The binder covered a largely nonpolar surface of a heme-binding protein from Alphaproteobacteria. Helices bearing leucine, phenylalanine and small residues formed much of this surface, and loops containing glycine and charged residues bordered it. A helical minibinder of 93 residues lay against it, using its second and third helices.

Target sequence: MTLDEKPTILSLERAETMIAAGFRKGGELGLKPLSIAVLDAGGHLLAFGRQDGSSIMRPQIAIAKASGALGLGVSSRTIGEMAGERPSFIAALHRLSPQGLLPAAGGLLVADSEGRLLGAIGVTGDTSDNDELCALAGVAEAGFTTPG

Starting binder sequence: GEEERRRRLERLVREIRRILRQIRREILEADLSEESREVMLENLNFLRDMMERLIAIFLEENTEDSVDNARTLRRLARRLHRRIRAEIRRNPQ

In silico complex, binder last:
């Protein structure tokens, strides 16, 4: 285990650590195959992993969860809650891009230990609650935190 | 009426844009490393582009839902502002 416990940048190496930890968490929980995407603060894809057997549509879903979180500044769980409370708002978001936002848990903002936003992670492949557990494990293992 | 609704919507849009401009000013003026400033500005640009696209939809539709949605977007802009201020306070150069 690496003891780079307080990183201040979201490097490719750290993004790959997040993905690997997310896959490990999925294995511990016995989940279906996952896909995991990591985006930088500008919304650009930094790293992506797809486990064997993950659906061809899972890459777009993982990216959409992360991208939506960056675009609205909140987790995709929070976006999902907004869809229940504000369906016309979410309908407007769907008009922007079919792939640009997914209102379901599994997308998290990624910040350093001091709270600086560095990017986002998106996980898909099982239930959205389980996807989020894997995303949380990835963030923690890479030494990052997730704001709200 | 429709004209009163439009005026309400435009007022909300101006507030959202004012918040985003204030955030940008605070990032530019803060005592931050150039690397941290660049990351914050990239994130703000991404968020602003998304919010402007939503604003365009709300202005075009001009419904009561559009007004409610603009209020939601204003709340999200205010939440972003609070997060950025906290980030600046915690991360001086």
């Amino acid at each position: 285990m690496t003891l780079d416990e307080k990183p201040t940048i979201l490097s490719l190496e750290r993004a790959e650590t997040m993905i690997a930890a997310g896959f490990r968490k999925g294995g511990e929980l016995g989940l279906k195959p996952l896909s995991i995407a990591v985006l930088d603060a500008g919304g650009h894809l930094l790293a992506f992993g797809r486990q064997d057997g993950s659906s061809i549509m899972r890459p777009q879903i993982a990216i959409a969860k992360a991208s939506g979180a960056l675009g609205l500044g909140v987790s995709s769980r929070t976006i999902g809650e907004m869809a229940g409370e504000r369906p016309s708002f979410i309908a407007a978001l769907h008009r922007l891009s079919p792939q640009g936002l997914l209102p379901a848990a599994g997308g998290l903002l990624v910040a350093d230990s001091e709270g600086r936003l560095l990017g986002a992670i998106g996980v898909t492949g099982d239930t959205s609650d389980n996807d989020e557990l894997c995303a949380l494990a990835g963030v923690a293992e890479a030494g990052f935190t997730t704001p709200g | 009426g429709e004209e009163e609704r439009r005026r309400r919507l435009e007022r909300l849009v101006r507030e959202i844009r004012r918040i985003l401009r204030q955030i940008r000013r605070e990032i530019l003026e803060a005592d931050l490393s150039e690397e941290s400033r660049e990351v914050m500005l990239e994130n703000l640009n991404f968020l602003r582009d998304m919010m402007e696209r939503l604003i365009a939809i709300f202005l075009e539709e001009n419904t009561e839902d559009s007004v409610d949605n603009a209020r939601t977007l204003r709340r999200l802009a205010r939440r972003l502002h609070r997060r950025i201020r906290a980030e600046i306070r915690r991360n001086p150069q």

All structures came from modeling the binder with its target, so the contacts and outcomes are predictions rather than measurements. Each trial made one or two replacements in the parent, the best design up to that point. Residues belong to the binder unless identified as the target's.

## Trial 1: M40F

The replacement M40F, in helix 2, was predicted to weaken binding greatly. M40 had no steady contact with the target, yet with phenylalanine the binder could no longer be placed reliably. No lost contact explained this, although a rigid ring may have fitted poorly where a flexible chain had been.

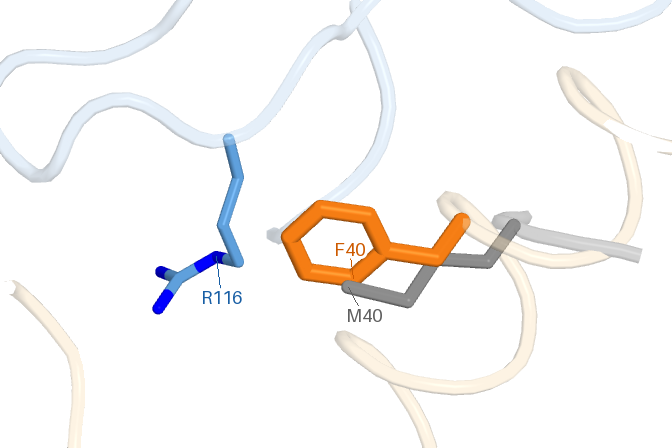
M40F near target R116, with the old side chain in gray, the new one in orange and target residues in blue. In every panel, a dashed line is a polar contact in that particular model; only those that persist from model to model count as bonds in the text.

## Trial 2: L47D and R75F

Together, L47D in helix 2 and R75F in helix 3 were computed to be highly unfavorable. L47 had packed against target G71 and L72, while R75 lay near the like-charged target R86. The variant had no dependable modeled position. Burying a carboxylate may have outweighed any relief of repulsion, but the two effects were not separated.

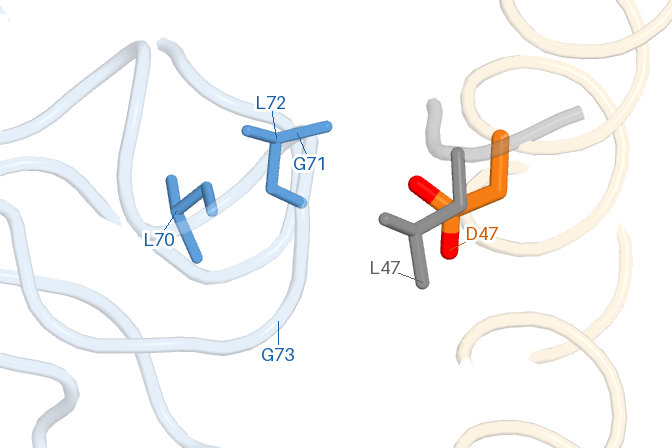
L47D beside target L70, G71, L72 and G73.

## Trial 3: R83F

With R83F in helix 3, the binder was predicted to bind far more weakly. R83 had only grazed target G73 and L109, and the variant gave no trustworthy complex. Such light contacts did not account for the loss, though the site may have needed a flexible, polar side chain.

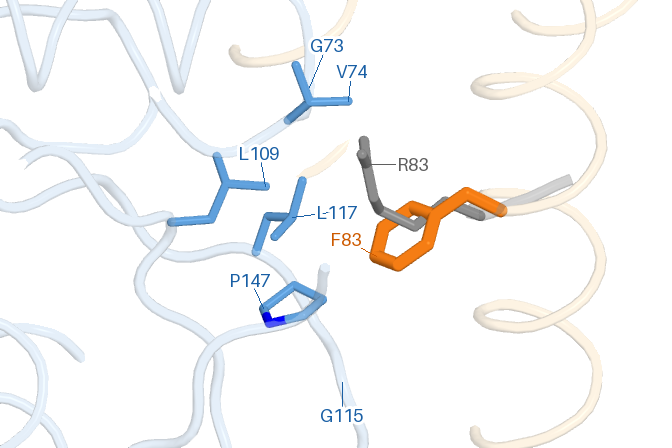
R83F near target G73, V74, L109 and L117.

## Trial 4: S36Y and E60I

S36Y and E60I, both in helix 2, left predicted binding about the same, and the parent was retained. Y36 packed against target R116 in place of serine's hydrogen bond, and N91 also lost its bond to that arginine. The new packing may have offset these losses. Neither residue at position 60 made steady target contact.

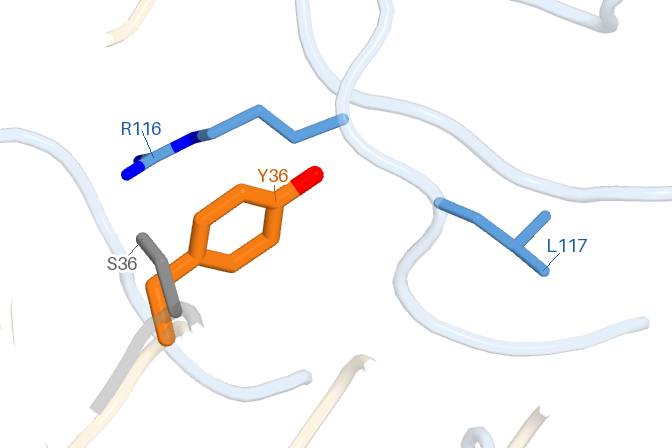
S36Y beside target R116 and L117.

## Trial 5: F46E

F46E, in helix 2, was predicted to weaken binding severely. The ring had rested on target G42, G43, L70 and G71, and with glutamate the binder's placement became uncertain. Glycines leave backbone exposed for a flat ring to cover, a role that a charged side chain probably could not fill.

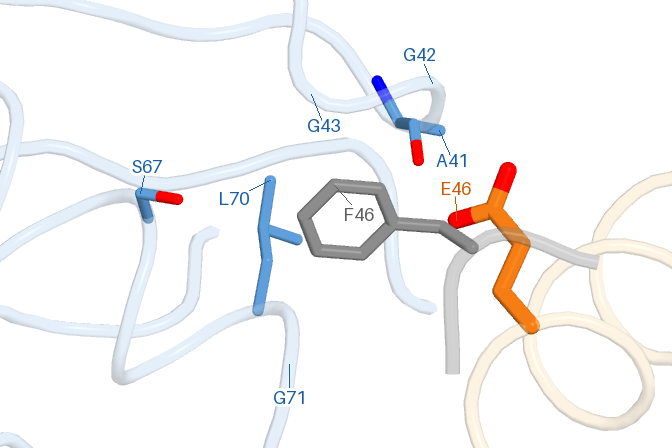
F46E over target G42, G43, L70 and G71.

## Trial 6: E42A

The helix 2 replacement E42A was computed to be favorable, and this design became the parent. Glutamate and alanine both merely brushed target A41 and G42, so contacts offered no explanation. Alanine may have stabilized the helix or removed an unpaired charge from the interface rim.

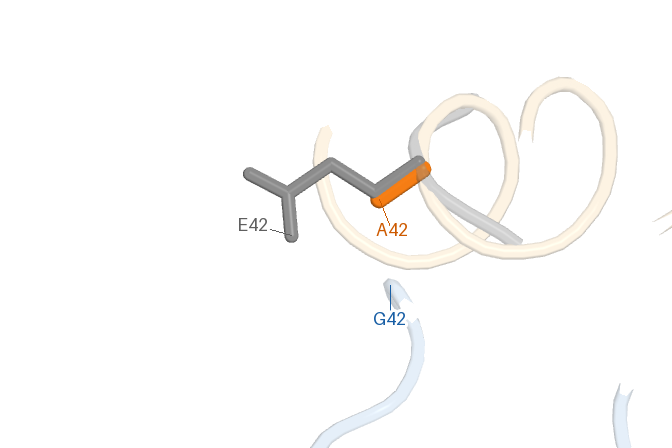
E42A next to target G42.

## Trial 7: M50F

M50F, in helix 2, made no appreciable difference to predicted binding and was not kept. Methionine had packed against target G71 and L72. Phenylalanine also reached target G68, L93 and L96, and R83 gained a hydrogen bond to the backbone of target G73. A wider set of contacts was therefore no guarantee of improvement.

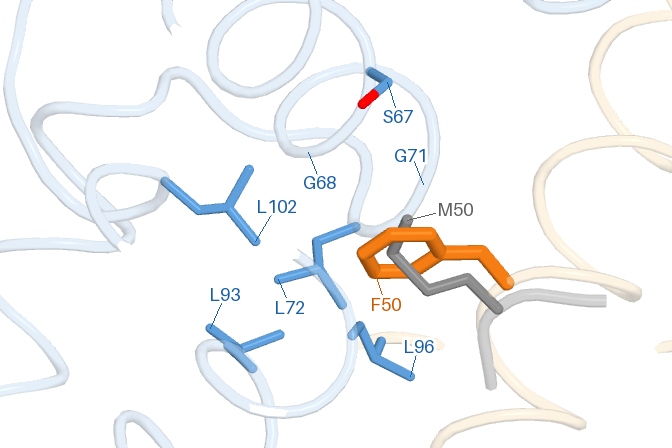
M50F among target G68, G71, L72, L93 and L96.

## Trial 8: I57M

The variant with I57M in helix 2 was predicted to bind more weakly. Isoleucine had packed against target A92 and R95, whereas methionine touched target A92 and L96. M50 also lost contact with target L72, and L54 with target L96. The longer chain may have disturbed its neighbors' packing.

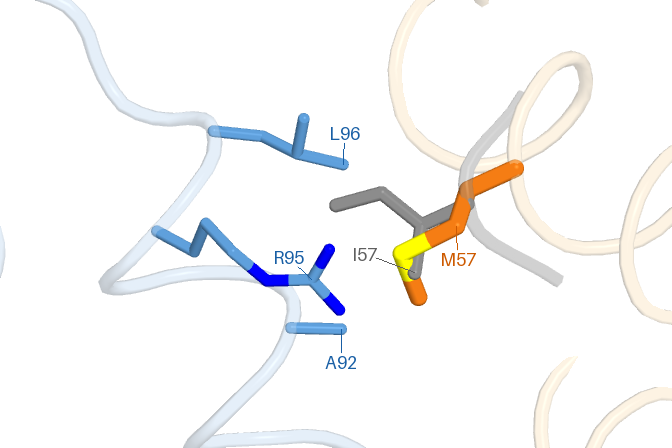
I57M facing target A92, R95 and L96.

## Trial 9: L47Q and R79Q

L47Q and R79Q were together predicted to strengthen binding, and both entered the parent. Q47 packed against target G71 as leucine had, while Q79, in helix 3, largely withdrew from target V74. These contacts did not explain the gain, and neither replacement was tested alone.

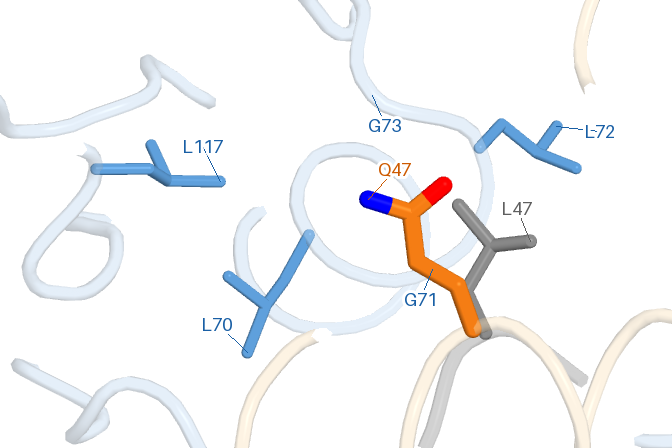
L47Q beside target L70, G71, L72 and G73.

## Trial 10: R53M and L73I

Combining R53M in helix 2 with L73I in helix 3 was computed to be unfavorable. M53 preserved the packing against target L96, and I73 reached target F89, which L73 did not steadily touch in this parent. The cost may have lain outside the contacts, in the lost charge or in isoleucine's lower helix propensity.

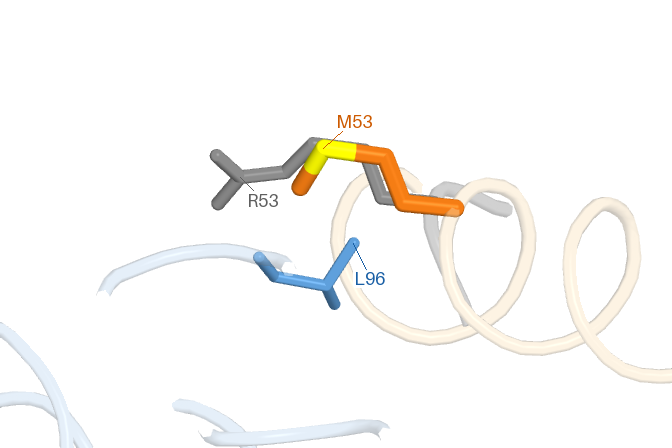
R53M against target L96.

## Trial 11: M50F

Tried in the parent that now carried Q47 and Q79, M50F again left predicted binding essentially unchanged. The ring added target L93 and L96 to methionine's contacts with target G71 and L72. Either nonpolar side chain seemed adequate, and methionine stayed.

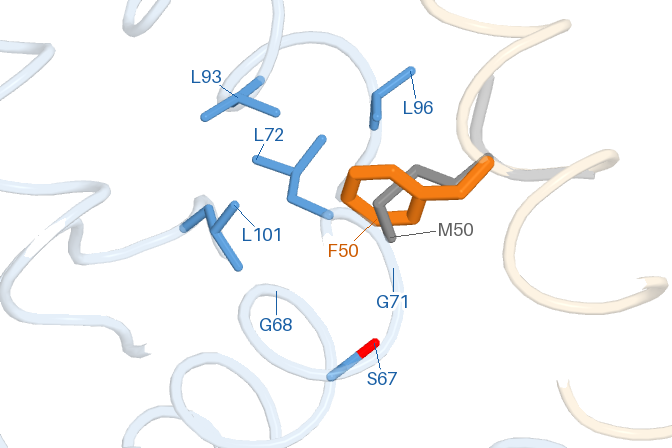
M50F near target G71, L72, L93 and L96.

## Trial 12: N43A

With N43A in helix 2, the binder was predicted to bind more tightly, and the replacement was carried forward. Asparagine had hydrogen-bonded to the backbone of target A41 and packed against target A41 and L117. Alanine lost that packing but bonded to target A41 through its own backbone.

Elsewhere, S36 gained a hydrogen bond to target R116, Q47 gained one to the backbone of target L70, and M50 reached target L101. The smaller side chain may have let the helix settle closer.

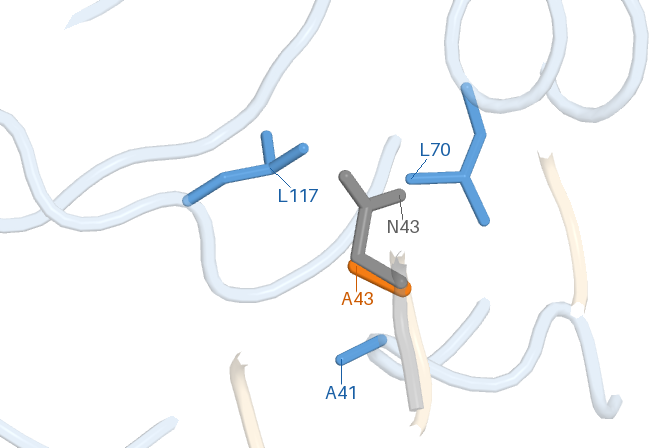
N43A beside target A41, L70 and L117.

## Trial 13: Q47V and M50F

The pair Q47V and M50F was predicted to weaken binding. Valine still touched target G71 but could not hydrogen-bond to target L70, and F50 exchanged target L101 for L93 and L96. S36 lost its bond to target R116, while A42 and L76 lost packing against target A41 and M82, respectively. Because M50F alone had been neutral in earlier parents, valine was the likelier cause.

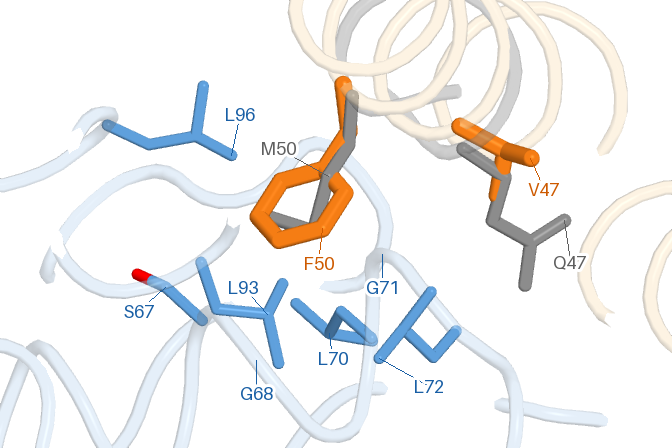
M50F and Q47V near target G68, L70, G71, L72, L93 and L96.

## Trial 14: M50F and E87A

M50F combined with E87A in helix 3 was computed to be favorable, giving a new parent. F50 again spanned target G68, G71, L72, L93 and L96. E87 had packed against target G115 and R116, but alanine only skimmed that loop, and S36 and N91 gained packing against target R116 and E114, respectively. Removing a glutamate near target E114 may have helped, although E87A was never tested alone.

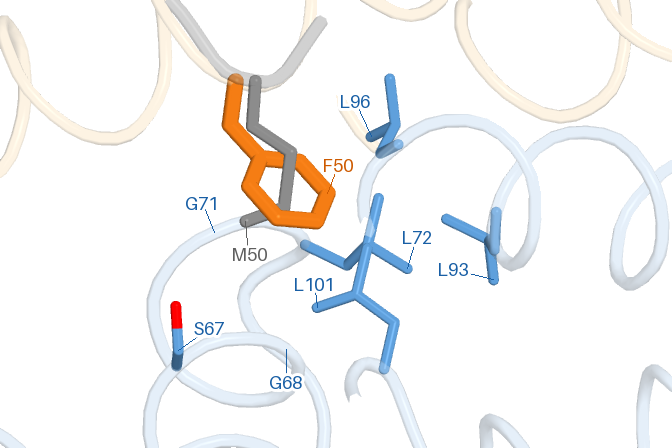
M50F facing target G68, G71, L72, L93 and L96.

## Trial 15: F50H and N91Y

A design bearing F50H and the loop replacement N91Y was predicted to bind more weakly. Histidine retained only the contact with target G71. Y91 left target E114 to pack against and hydrogen-bond with target R116. A polar ring probably suited the leucine-rich patch poorly, though tyrosine may have shared responsibility.

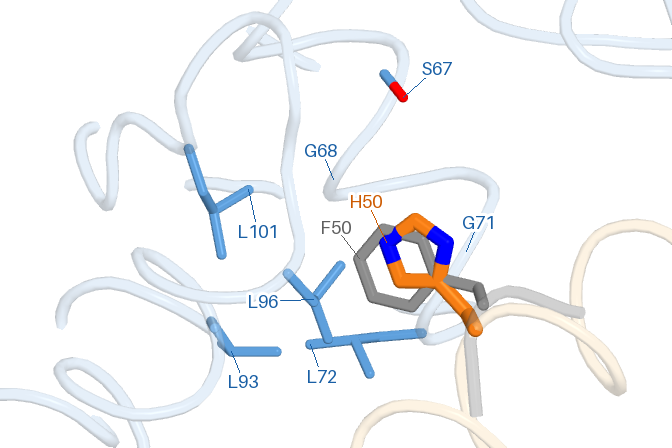
F50H among target G68, G71, L72, L93 and L96.

## Trial 16: Q47T and D65E

Q47T, together with D65E in helix 3, was computed to be unfavorable. Threonine kept the hydrogen bond to the backbone of target L70 but lost the packing against target G71, and E65 touched target S88 as aspartate had. The short, branched threonine may have fitted less well, but its effect was not isolated.

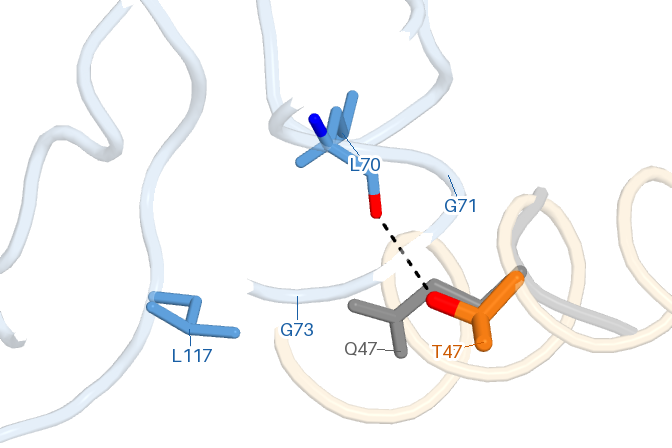
Q47T beside target L70, G71 and G73.

## Trial 17: R90Q

Predicted binding was about the same after R90Q in helix 3, so arginine remained. Glutamine still packed against target E114 but lost the hydrogen bond to its backbone, suggesting that this peripheral bond contributed little.

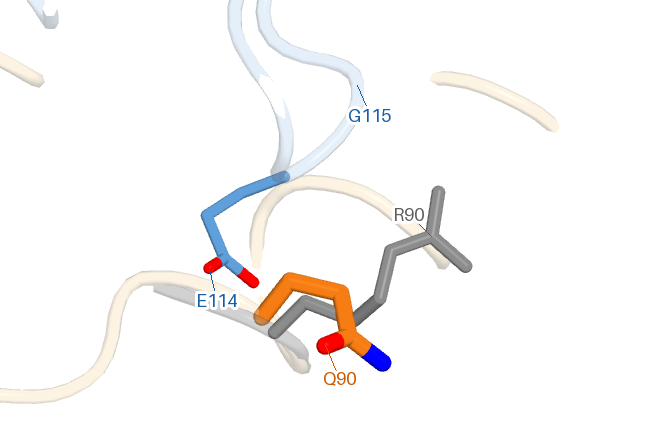
R90Q next to target E114 and G115.

## Trial 18: V39L and Q47R

V39L and Q47R, both in helix 2, were predicted to weaken binding. L39 kept contact with target R116 but traded target L118 for A41. R47 preserved glutamine's contacts and added target L72, while N91 lost its packing against target E114. Either larger side chain may have shifted the fit.

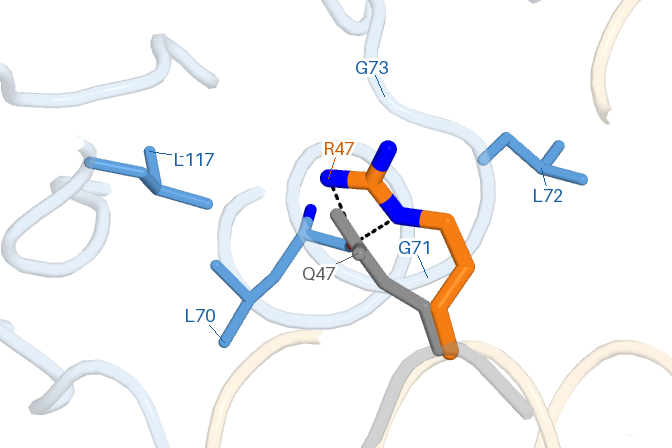
Q47R beside target L70, G71, L72 and G73.

## What the predictions favored

The best design came from trial 14 and carried E42A, N43A, L47Q, M50F, R79Q and E87A. Its interface was modeled with confidence, and it was predicted to bind far more tightly than the starting binder.

Final binder sequence: GEEERRRRLERLVREIRRILRQIRREILEADLSEESREVMLAALNFQRDFMERLIAIFLEENTEDSVDNARTLRRLARQLHRRIRAAIRRNPQ

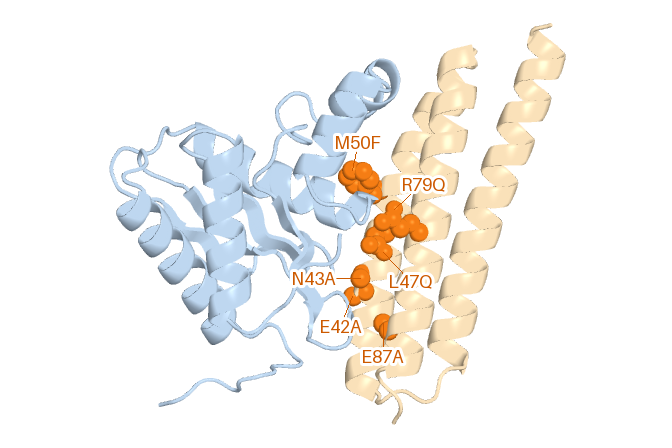
The final complex, with the target in pale blue, the binder in pale orange and side chains differing from the start as orange spheres.

The predictions favored a nonpolar face on helix 2. F46 covered the target's glycines, phenylalanine or methionine at position 50 met target G71 and L72, and L54 and I57 packed around target A92 and L96. Alanine was preferred at positions 42 and 43, near target A41. Glutamine at position 47 combined packing with a hydrogen bond to the target backbone, although this position was only ever changed alongside another.

Polar residues completed the modeled interface. S36 bonded to target R116, E60 and E61 formed salt bridges with target R95, N69 and T72 bonded to target S88 and R86, and R83 reached the backbone of target G73. Most of these pairings were not tested individually.

The predictions argued most strongly against glutamate at position 46 and phenylalanine at positions 40 and 83, and also against methionine at 57. Evidence from paired replacements further discouraged histidine at 50 and aspartate, valine, threonine or arginine at 47. Overall, they favored nonpolar cover for the target's glycine and leucine patch, with small side chains beside its bordering loops.